The binder covers a largely helical surface on a transcriptional repressor from Acetobacteraceae. Alanine, proline and tyrosine side chains form a nonpolar patch there, bordered by arginines, acidic residues and a polar loop. The binder, a 65-residue miniprotein, meets it mainly through its first and third helices and its C-terminal tail.

Target sequence: MADSRFSSTSGLSFTQAVDDQLNRAVQLCRARGARLTEARRFVLGLILSADRPIGAYDLLAQIRPVQPNAAPPTVYRALDFLLEQGLIHKLERLAAFVGCTHAMMCDDGCHHHDAWGVHKAQFLICHTCGRAWELEQEKVVPALMAAAEQVGFSAETATIEVEGVCADCKRAQETE

Starting binder sequence: PKLVLTKEDWNAYDEAGGKEEFLAILKERGFTFKTQAEYSKALSEAYRDWKRENGGYDESLYDIQ

Computed backbone of the complex, before any changes:
């Protein structure tokens, strides 16, 4: 069959914008001595294509029409890899995942580890529509880490999740 | 018999991406599955056991339950 296993699954092709992000992710992984396998690429593509954070169950449901033998470890292992590579973030409050803006926009020279070596993640989450935005502030995490150091806590990671109502939802509420 | 997978097995699983190639590997070891649900359960249990021994506790597995 000329339509290889990959080609026969291509009924779920991504937009050009997402494909460009995926190709960048391939290069980032390669530079680190890692491989963005077909499954890892597909899971990342689903996450980047979603208009809101997407959970592991929904990812599996979207994979199975393309890969009928897919099992939960297909998703979990891909997610673990993508998290390890810094390509996605987990929103703990939602148990869902989003793409990492910094990884997709920066080259290998953009190291966002502060003096503490802590991986940064900062998000605004609208509880009305469920959408999330990554904050691009550089002062918030260092202030939090400094506070942790004052009590002798050795921080390894930090995640900041701010829940509220986004501008669009607030505007909609004000016109009712 | 309980399915026990090594690091190399999980690397092969990742390369197969859930495709038929990994099922063929398991068949060569004498494991067969009559349904997708049986296969999924066996893999999920094997992954949970592997993570417990090799990567610590992964709460994301329990969030799906």
């Amino acid at each position: 069959m000329a339509d290889s296993r990959f080609s026969s699954t291509s009924g779920l092709s991504f937009t050009q914008a997402v494909d460009d992000q995926l190709n960048r992710a391939v290069q980032l992984c390669r530079a680190r001595g890692a491989r963005l396998t077909e499954a890892r690429r597909f899971v990342l593509g689903l996450i980047l294509s979603a208009d809101r954070p997407i959970g592991a169950y929904d990812l599996l449901a979207q994979i199975r029409p393309v890969q009928p033998n897919a099992a939960p470890p297909t998703v979990y292992r891909a997610l673990d890899f993508l998290l390890e590579q810094g390509l996605i973030h987990k929103l703990e409050r939602l148990a869902a995942f989003v793409g990492c803006t910094h990884a997709m926009m920066c080259d290998d020279g953009c190291h966002h580890h502060d003096a503490w070596g802590v991986h940064k993640a900062q998000f605004l989450i609208c509880h009305t529509c469920g959408r999330a935005w990554e904050l691009e502030q550089e002062k918030v995490v260092p202030a939090l880490m400094a506070a942790a150091e004052q009590v002798g806590f050795s921080a390894e990671t930090a995640t900041i999740e701010v829940e509220g109502v986004c501008a669009d939802c607030k505007r909609a509420q004000e016109t009712e | 018999p309980k399915l026990v997978l090594t690091k190399e097995d999980w690397n092969a699983y990742d390369e197969a991406g859930g495709k038929e190639e990994f099922l063929a590997i398991l068949k060569e070891r004498g494991f067969t599955f009559k349904t997708q649900a049986e296969y999924s359960k066996a893999l999920s249990e094997a992954y949970r056991d592997w993570k417990r021994e090799n990567g610590g506790y992964d709460e994301s597995l329990y969030d799906i339950q």

All structures and effects on binding described here are computed predictions, not measurements. Each mutant is made from, and compared with, the parent sequence, meaning the best design up to that point.

## Mutant 1: position 43

Leu43 to Tyr is predicted to be a large impairment. In the binder's third helix, Leu43 rests against target Ala71 and Pro73, whereas the mutant cannot be placed reliably on the target. The likely reason is that this small nonpolar site has little room for a longer, rigid ring with a polar tip. Leucine stays.

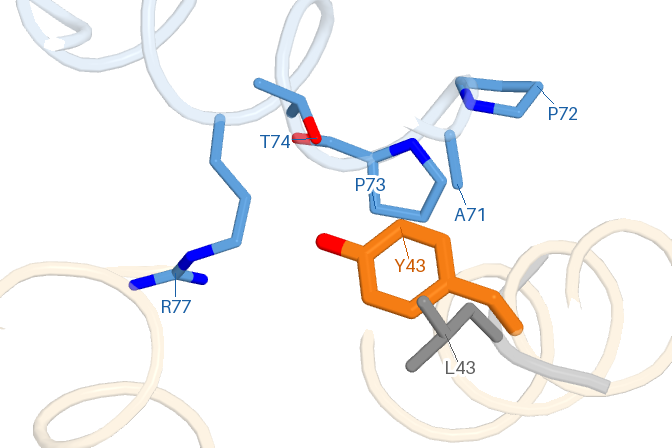
Leu43 to Tyr, overlaid on the parent's pose, with the old side chain in gray, the new one in orange and target residues, including Ala71 and Pro73, in blue. Only one of the repeated predictions is pictured each time, with dashes for its possible hydrogen bonds; the discussion ignores those that don't recur across predictions.

## Mutant 2: positions 13 and 20

With Tyr13 to Glu and Glu20 to Leu, the mutant is expected to bind far more weakly than the parent sequence. Tyr13, in the first helix, covers target Pro73 and Thr74 and hydrogen-bonds to the latter, while Glu20, in the second, only grazes target Asn69. No dependable complex emerges. Exchanging a packed ring for a charge is the likelier cause, although the substitutions are not separated.

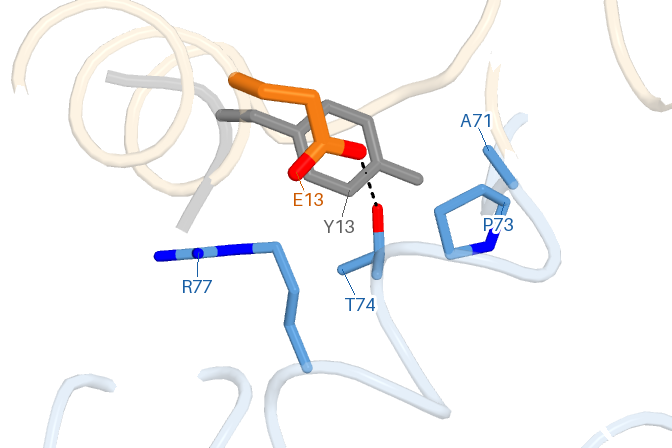
Tyr13 to Glu beside target Pro73, Thr74 and Arg77.

## Mutant 3: positions 23, 47 and 60

Predicted affinity after Leu23 to Ile, Tyr47 to Phe and Ser60 to Ile is greatly reduced. Tyr47, in the third helix, lies against target Pro73, Tyr76 and Arg77 and hydrogen-bonds to Asp80. Binder Leu23 and Ser60 merely brush target Asn69 and Lys90, respectively. Phenylalanine lacks the hydroxyl, and the branched isoleucines could disturb the binder's shape, but the mutant's placement is too uncertain to assign a cause.

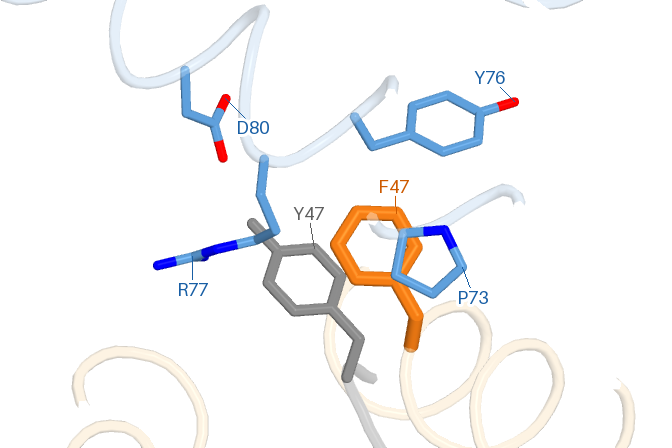
Tyr47 to Phe among target Pro73, Tyr76, Arg77 and Asp80.

## Mutant 4: positions 14, 19 and 47

Asp14 to Leu, Lys19 to Met and Tyr47 to Glu make for a far worse predicted binder, with no well-defined position on the target. The first two substitutions remove the charges that pair Asp14 with target Arg40 and Arg77, and Lys19 with target Glu38. The third would put an acid near target Asp80. Each could contribute.

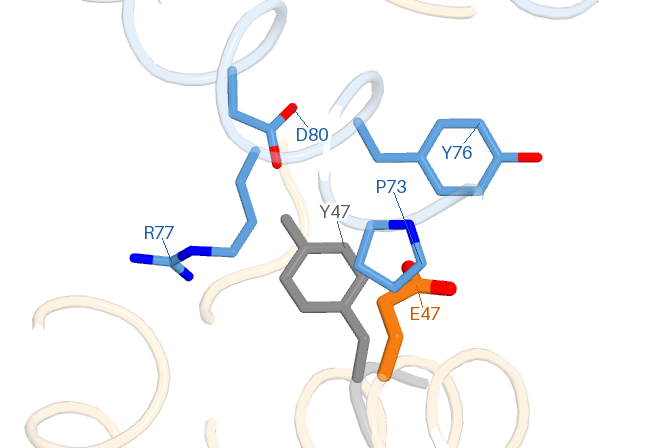
Tyr47 to Glu, overlaid on the parent's pose, near target Tyr76, Arg77 and Asp80.

## Mutant 5: position 47

With Tyr47 to Phe alone, modelled binding is essentially unaffected. The ring keeps target Pro73 and Tyr76 but loses Arg77 and the hydrogen bond to Asp80. The binder shifts, giving up its Lys19 salt bridge, among other contacts, while its residues 19 to 21 engage target Asn69, perhaps in compensation. Loss of the hydroxyl alone therefore does not explain mutant 3. The parent sequence retains tyrosine.

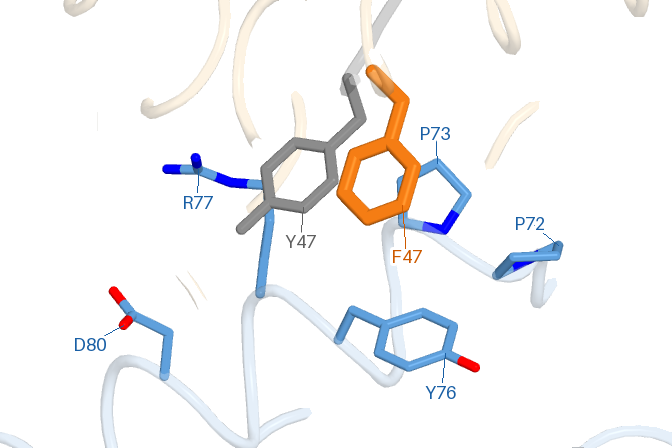
Tyr47 to Phe with target Pro72, Pro73, Tyr76, Arg77 and Asp80.

## Mutant 6: positions 20, 36 and 47

Once Glu20 to Lys, Gln36 to Leu and Tyr47 to Lys are introduced, the binder is predicted to hold the target far more loosely, and no trustworthy arrangement is found. Leucine cannot reproduce a glutamine's hydrogen bonds, which Gln36 directs from the third helix to the backbone of target Asn69 and Ala70. Lys47 would replace an aromatic face with a positive charge near target Arg77, another plausible cost.

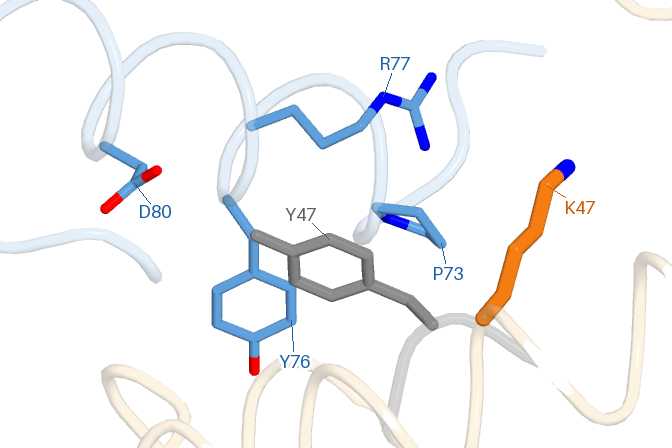
Tyr47 to Lys near target Pro73, Arg77 and Asp80.

## Mutant 7: position 20

Glu20 to Pro is a predicted improvement. Either residue only skims target Asn69, but binder Gln36 now gains a hydrogen bond to that asparagine. Proline restricts the backbone and often suits the start of a helix, so the benefit may come indirectly from a steadier second helix. This mutant becomes the parent sequence.

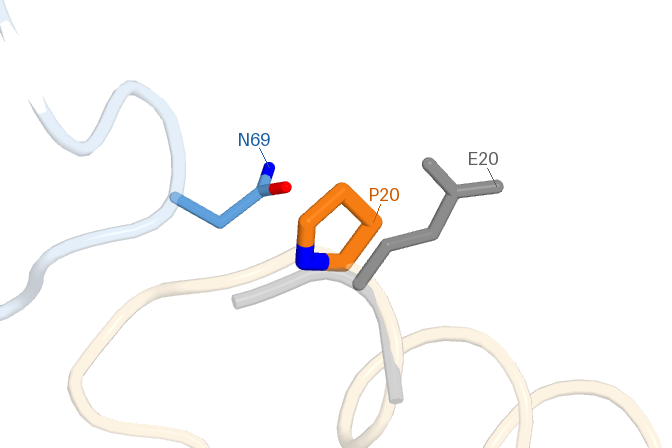
Glu20 to Pro beside target Asn69.

## Mutant 8: positions 44, 48 and 64

The mutant combining Ser44 to Thr, Arg48 to Lys and Ile64 to Leu is computed to bind more tightly than the parent sequence. Binder position 44 remains at the margin of target Pro72 and Pro73, and position 48 has no lasting partner. In the tail, Leu64 keeps target Ala56 and Tyr57 but drops Leu60, Pro72 and Tyr76.

These local contacts do not explain the gain, though new backbone hydrogen bonds, from Asp14 to target Thr37 and from Gly18 to target Gln67, may contribute. All three substitutions are carried forward.

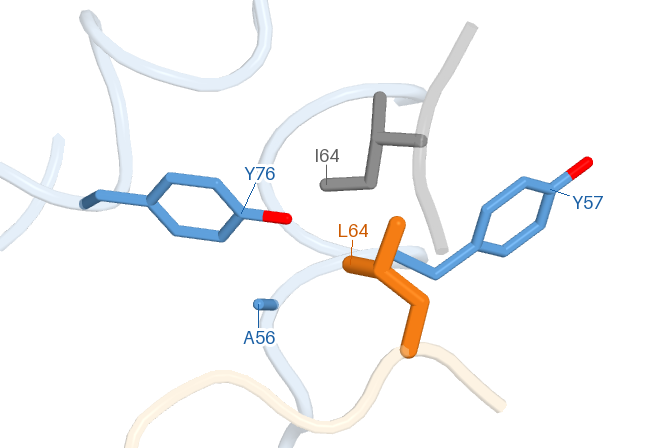
Ile64 to Leu, with the old binder overlaid on the new pose, beside target Ala56, Tyr57 and Tyr76.

## Mutant 9: position 62

Expected affinity after Tyr62 to His is about the same. Histidine preserves this tail residue's packing against target Tyr76 and its hydrogen bond to Asp80, while binder Leu61 takes over the contact with target Leu79. A smaller polar ring apparently does similar work. A new salt bridge from Asp58 to target Lys90 brings no clear net gain, and tyrosine stays.

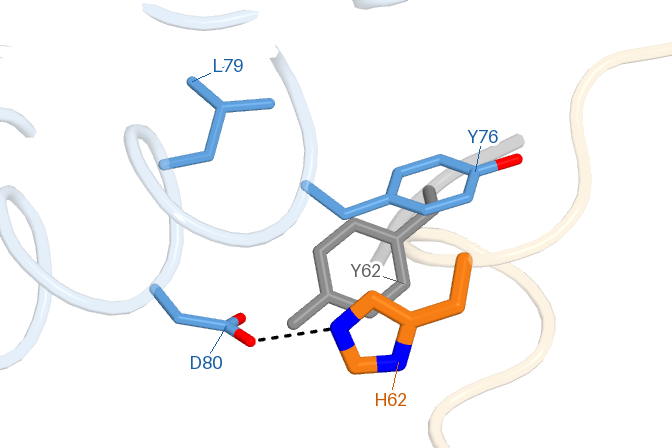
Tyr62 to His against target Tyr76, Leu79 and Asp80.

## Mutant 10: position 63

Asp63 to Glu makes for an essentially unchanged binder in the prediction. The longer side chain keeps its charge and settles against target Ala95, which aspartate scarcely reaches. So small a contact at the rim seems to add little, and the substitution is not kept.

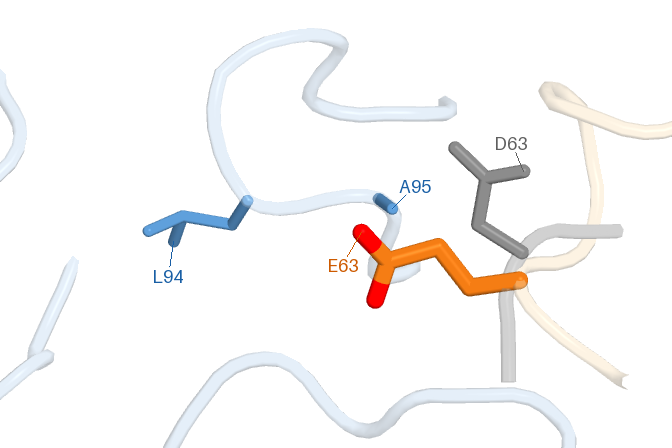
Asp63 to Glu near target Leu94 and Ala95.

## Mutant 11: positions 13 and 40

With Tyr13 to Phe and Ser40 to Asp, predicted binding improves. Phe13 gives up hydrogen bonding to target Thr74 but still covers Pro73 and Thr74, and now Arg77 too. In the third helix, Asp40 turns serine's hydrogen bond with target Arg64 into a salt bridge and also meets Pro72.

Better charge pairing and packing, including binder Tyr39 against target Ala71, may outweigh the hydrogen bonds lost here and at binder Asp14 and Gln36. Neither substitution can be credited alone, and both enter the parent sequence.

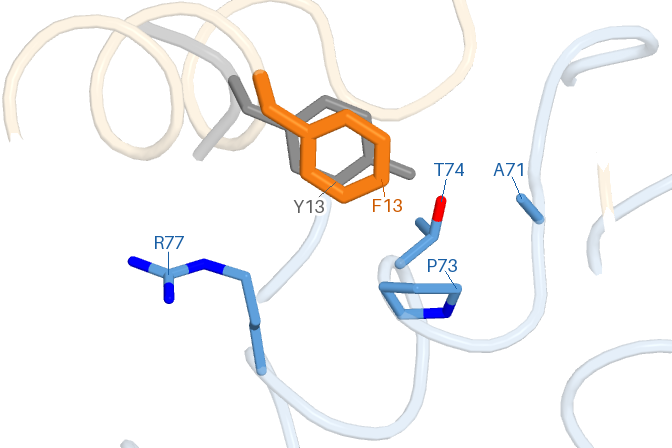
Tyr13 to Phe with target Ala71, Pro73, Thr74 and Arg77.

## Mutant 12: positions 53, 62 and 63

After Glu53 to Ala, Tyr62 to His and Asp63 to Ser, the binder is expected to hold the target much as before. Position 53 stays out of the interface, and Ser63 only approaches it. In this parent sequence Tyr62 contacts just target Tyr76, and histidine adds packing and a hydrogen bond with Asp80. An exposed bond may gain little over bonding to water. Nothing is carried forward.

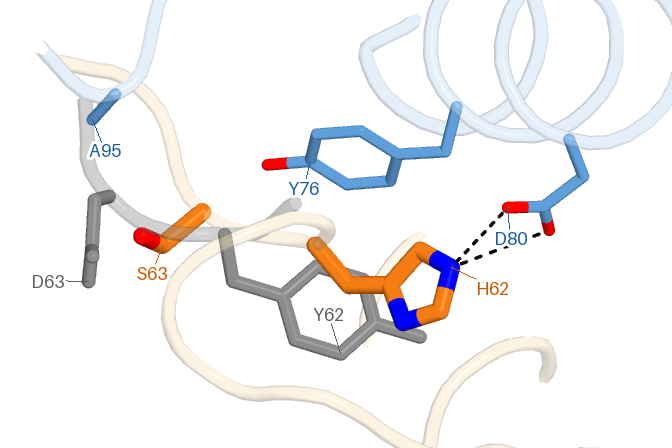
Tyr62 to His and Asp63 to Ser near target Tyr76, Asp80 and Ala95.

## Mutant 13: positions 45, 60 and 61

Glu45 to Gln, Ser60 to Asp and Leu61 to Ile are together predicted to be about neutral. Position 45 has no regular contact before or after. Asp60 loses serine's hydrogen bond to target Lys90, while Ile61 leaves target Leu79 and Phe97 and bonds to Lys90 through the backbone. The tail seems able to trade contacts, and the parent sequence stands.

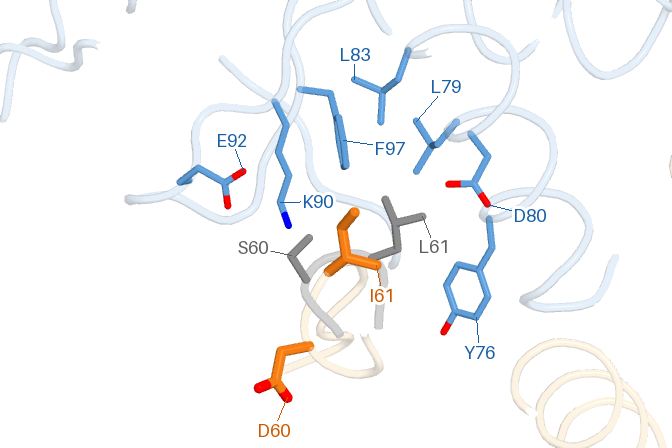
Leu61 to Ile and Ser60 to Asp near target Leu79, Lys90 and Phe97.

## Mutant 14: positions 14, 19 and 61

The mutant bearing Asp14 to Ala, Lys19 to Asn and Leu61 to Pro is modelled as binding far more weakly than the parent sequence. Salt bridges to target Arg40, Arg77 and Glu38 disappear, as does packing against Leu79 and Phe97. The binder moves, and its Glu15 parts from target Arg35. As in mutant 4, lost charge pairing is a plausible but unisolated cause.

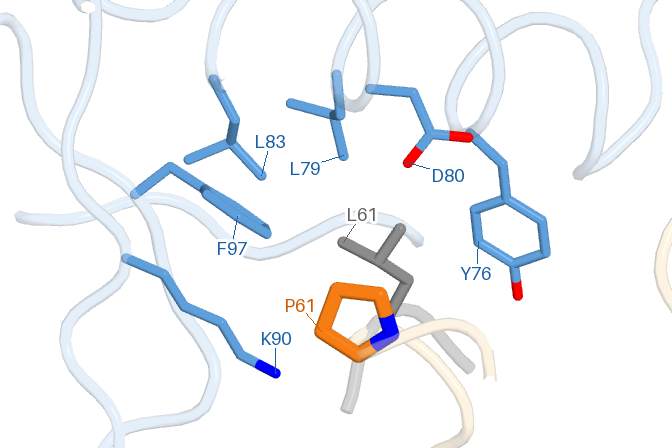
Leu61 to Pro near target Leu79, Lys90 and Phe97.

## Mutant 15: position 61

Computed affinity after Leu61 to Ile alone is little changed. Isoleucine leans on target Lys90 instead of Leu79 and Phe97. That nonpolar contact thus appears replaceable, which suggests that mutant 14 suffers more from its lost charges or from proline's constraint on the tail. Leucine is retained.

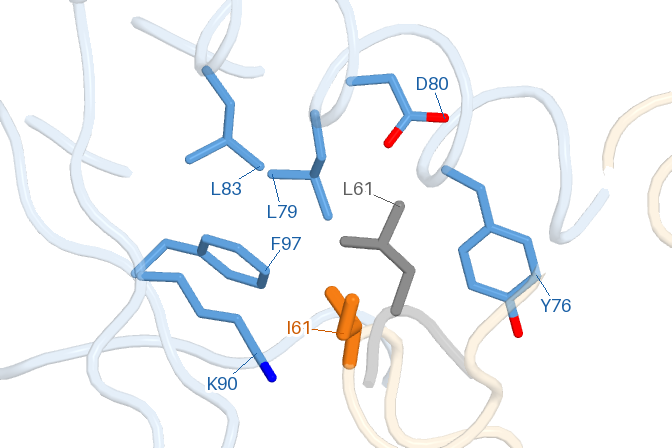
Leu61 to Ile with target Leu79, Lys90 and Phe97.

## Mutant 16: positions 13, 47 and 65

Phe13 to Asp, Tyr47 to Asp and Gln65 to Asn make for a much poorer binder in the prediction. Asp13 hydrogen-bonds to target Thr74 but loses the ring's packing, and Asp47 retains only target Pro73. Terminal residue 65 loses just a glancing contact with target Tyr57. Short acids probably cannot cover the central patch as the rings do, and they are costly to strip of water.

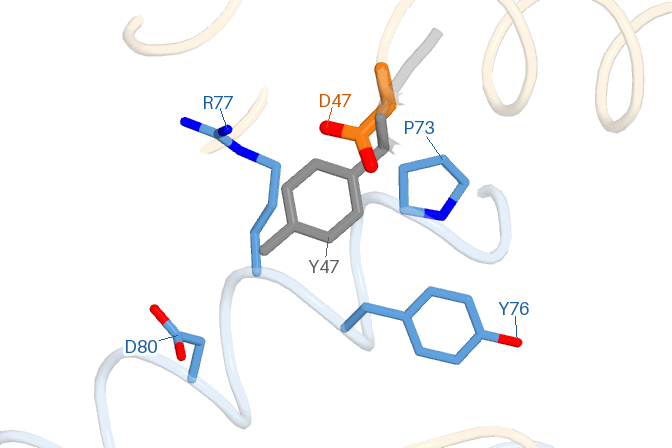
Tyr47 to Asp among target Pro73, Tyr76, Arg77 and Asp80.

## Mutant 17: positions 14, 20 and 40

With Asp14 to Trp, Pro20 to Tyr and Asp40 to Ile, predicted binding suffers severely, and the complex has no reliable geometry. Nonpolar side chains replace the acids that pair with target Arg40, Arg77 and Arg64, and the proline favored in mutant 7 is gone. Unpaired arginines and added bulk may both matter.

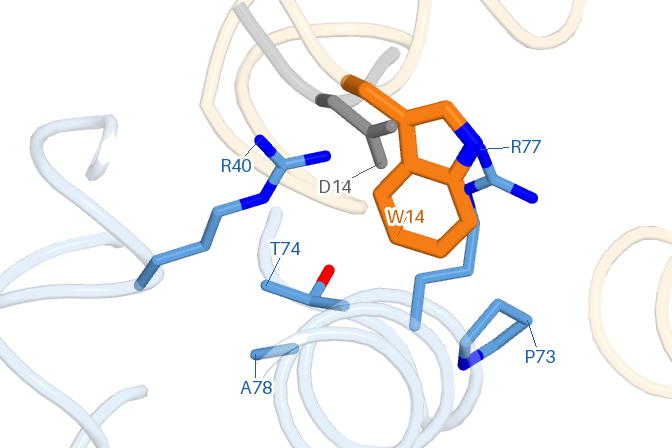
Asp14 to Trp, overlaid on the parent's pose, near target Arg40 and Arg77.

## Mutant 18: positions 13, 17 and 60

Given Phe13 to His, Gly17 to Glu and Ser60 to Asp, the binder is predicted to hold the target about as before. His13 touches and hydrogen-bonds to target Thr74 but loses Pro73 and Arg77. Loop residue Glu17 reaches target Ala39 yet lies near the like-charged Glu38, which loses its salt bridge to binder Lys19. Asp60 holds target Lys90 through a backbone hydrogen bond. New packing by binder Asp40, Thr44 and Leu61 may offset the losses, and the parent sequence stands.

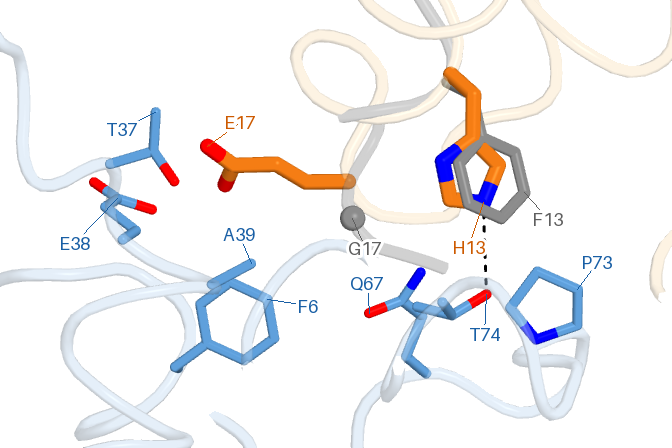
Phe13 to His and Gly17 to Glu near target Glu38, Ala39, Pro73 and Thr74.

## What the predictions favor

The best design is mutant 11, predicted to bind far better than the start. It carries Tyr13 to Phe, Glu20 to Pro, Ser40 to Asp, Ser44 to Thr, Arg48 to Lys and Ile64 to Leu.

Final binder sequence: PKLVLTKEDWNAFDEAGGKPEFLAILKERGFTFKTQAEYDKALTEAYKDWKRENGGYDESLYDLQ

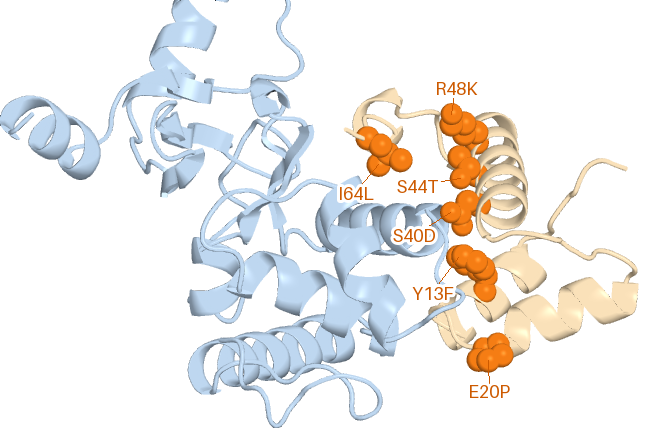
The final complex, with the target in pale blue, the binder in pale orange and side chains that differ from the start as orange spheres.

The predictions favor a nonpolar cover over target Pro73 and its neighbors, built from binder Trp10, Tyr39, Leu43 and rings at positions 13 and 47, where the hydroxyls appear dispensable. Around it they favor complementary charges: Asp14 for target Arg40 and Arg77, Asp40 for target Arg64, Glu15 for target Arg35, and Lys51 for target Asp80. The pairing of Lys19 with target Glu38 seems more expendable. Binder Gly18 and Gln36 hydrogen-bond to the backbone of the target's loop, and Pro20 helps with almost no contact of its own. Some of these roles, including those of Trp10, Glu15 and Lys51, rest on modelled contacts alone.

The tail accepts several modest substitutions with little predicted effect. The changes to avoid are tyrosine at position 43 and, judging from combined substitutions, charged side chains in place of the rings at 13 and 47 or nonpolar ones in place of the aspartates at 14 and 40.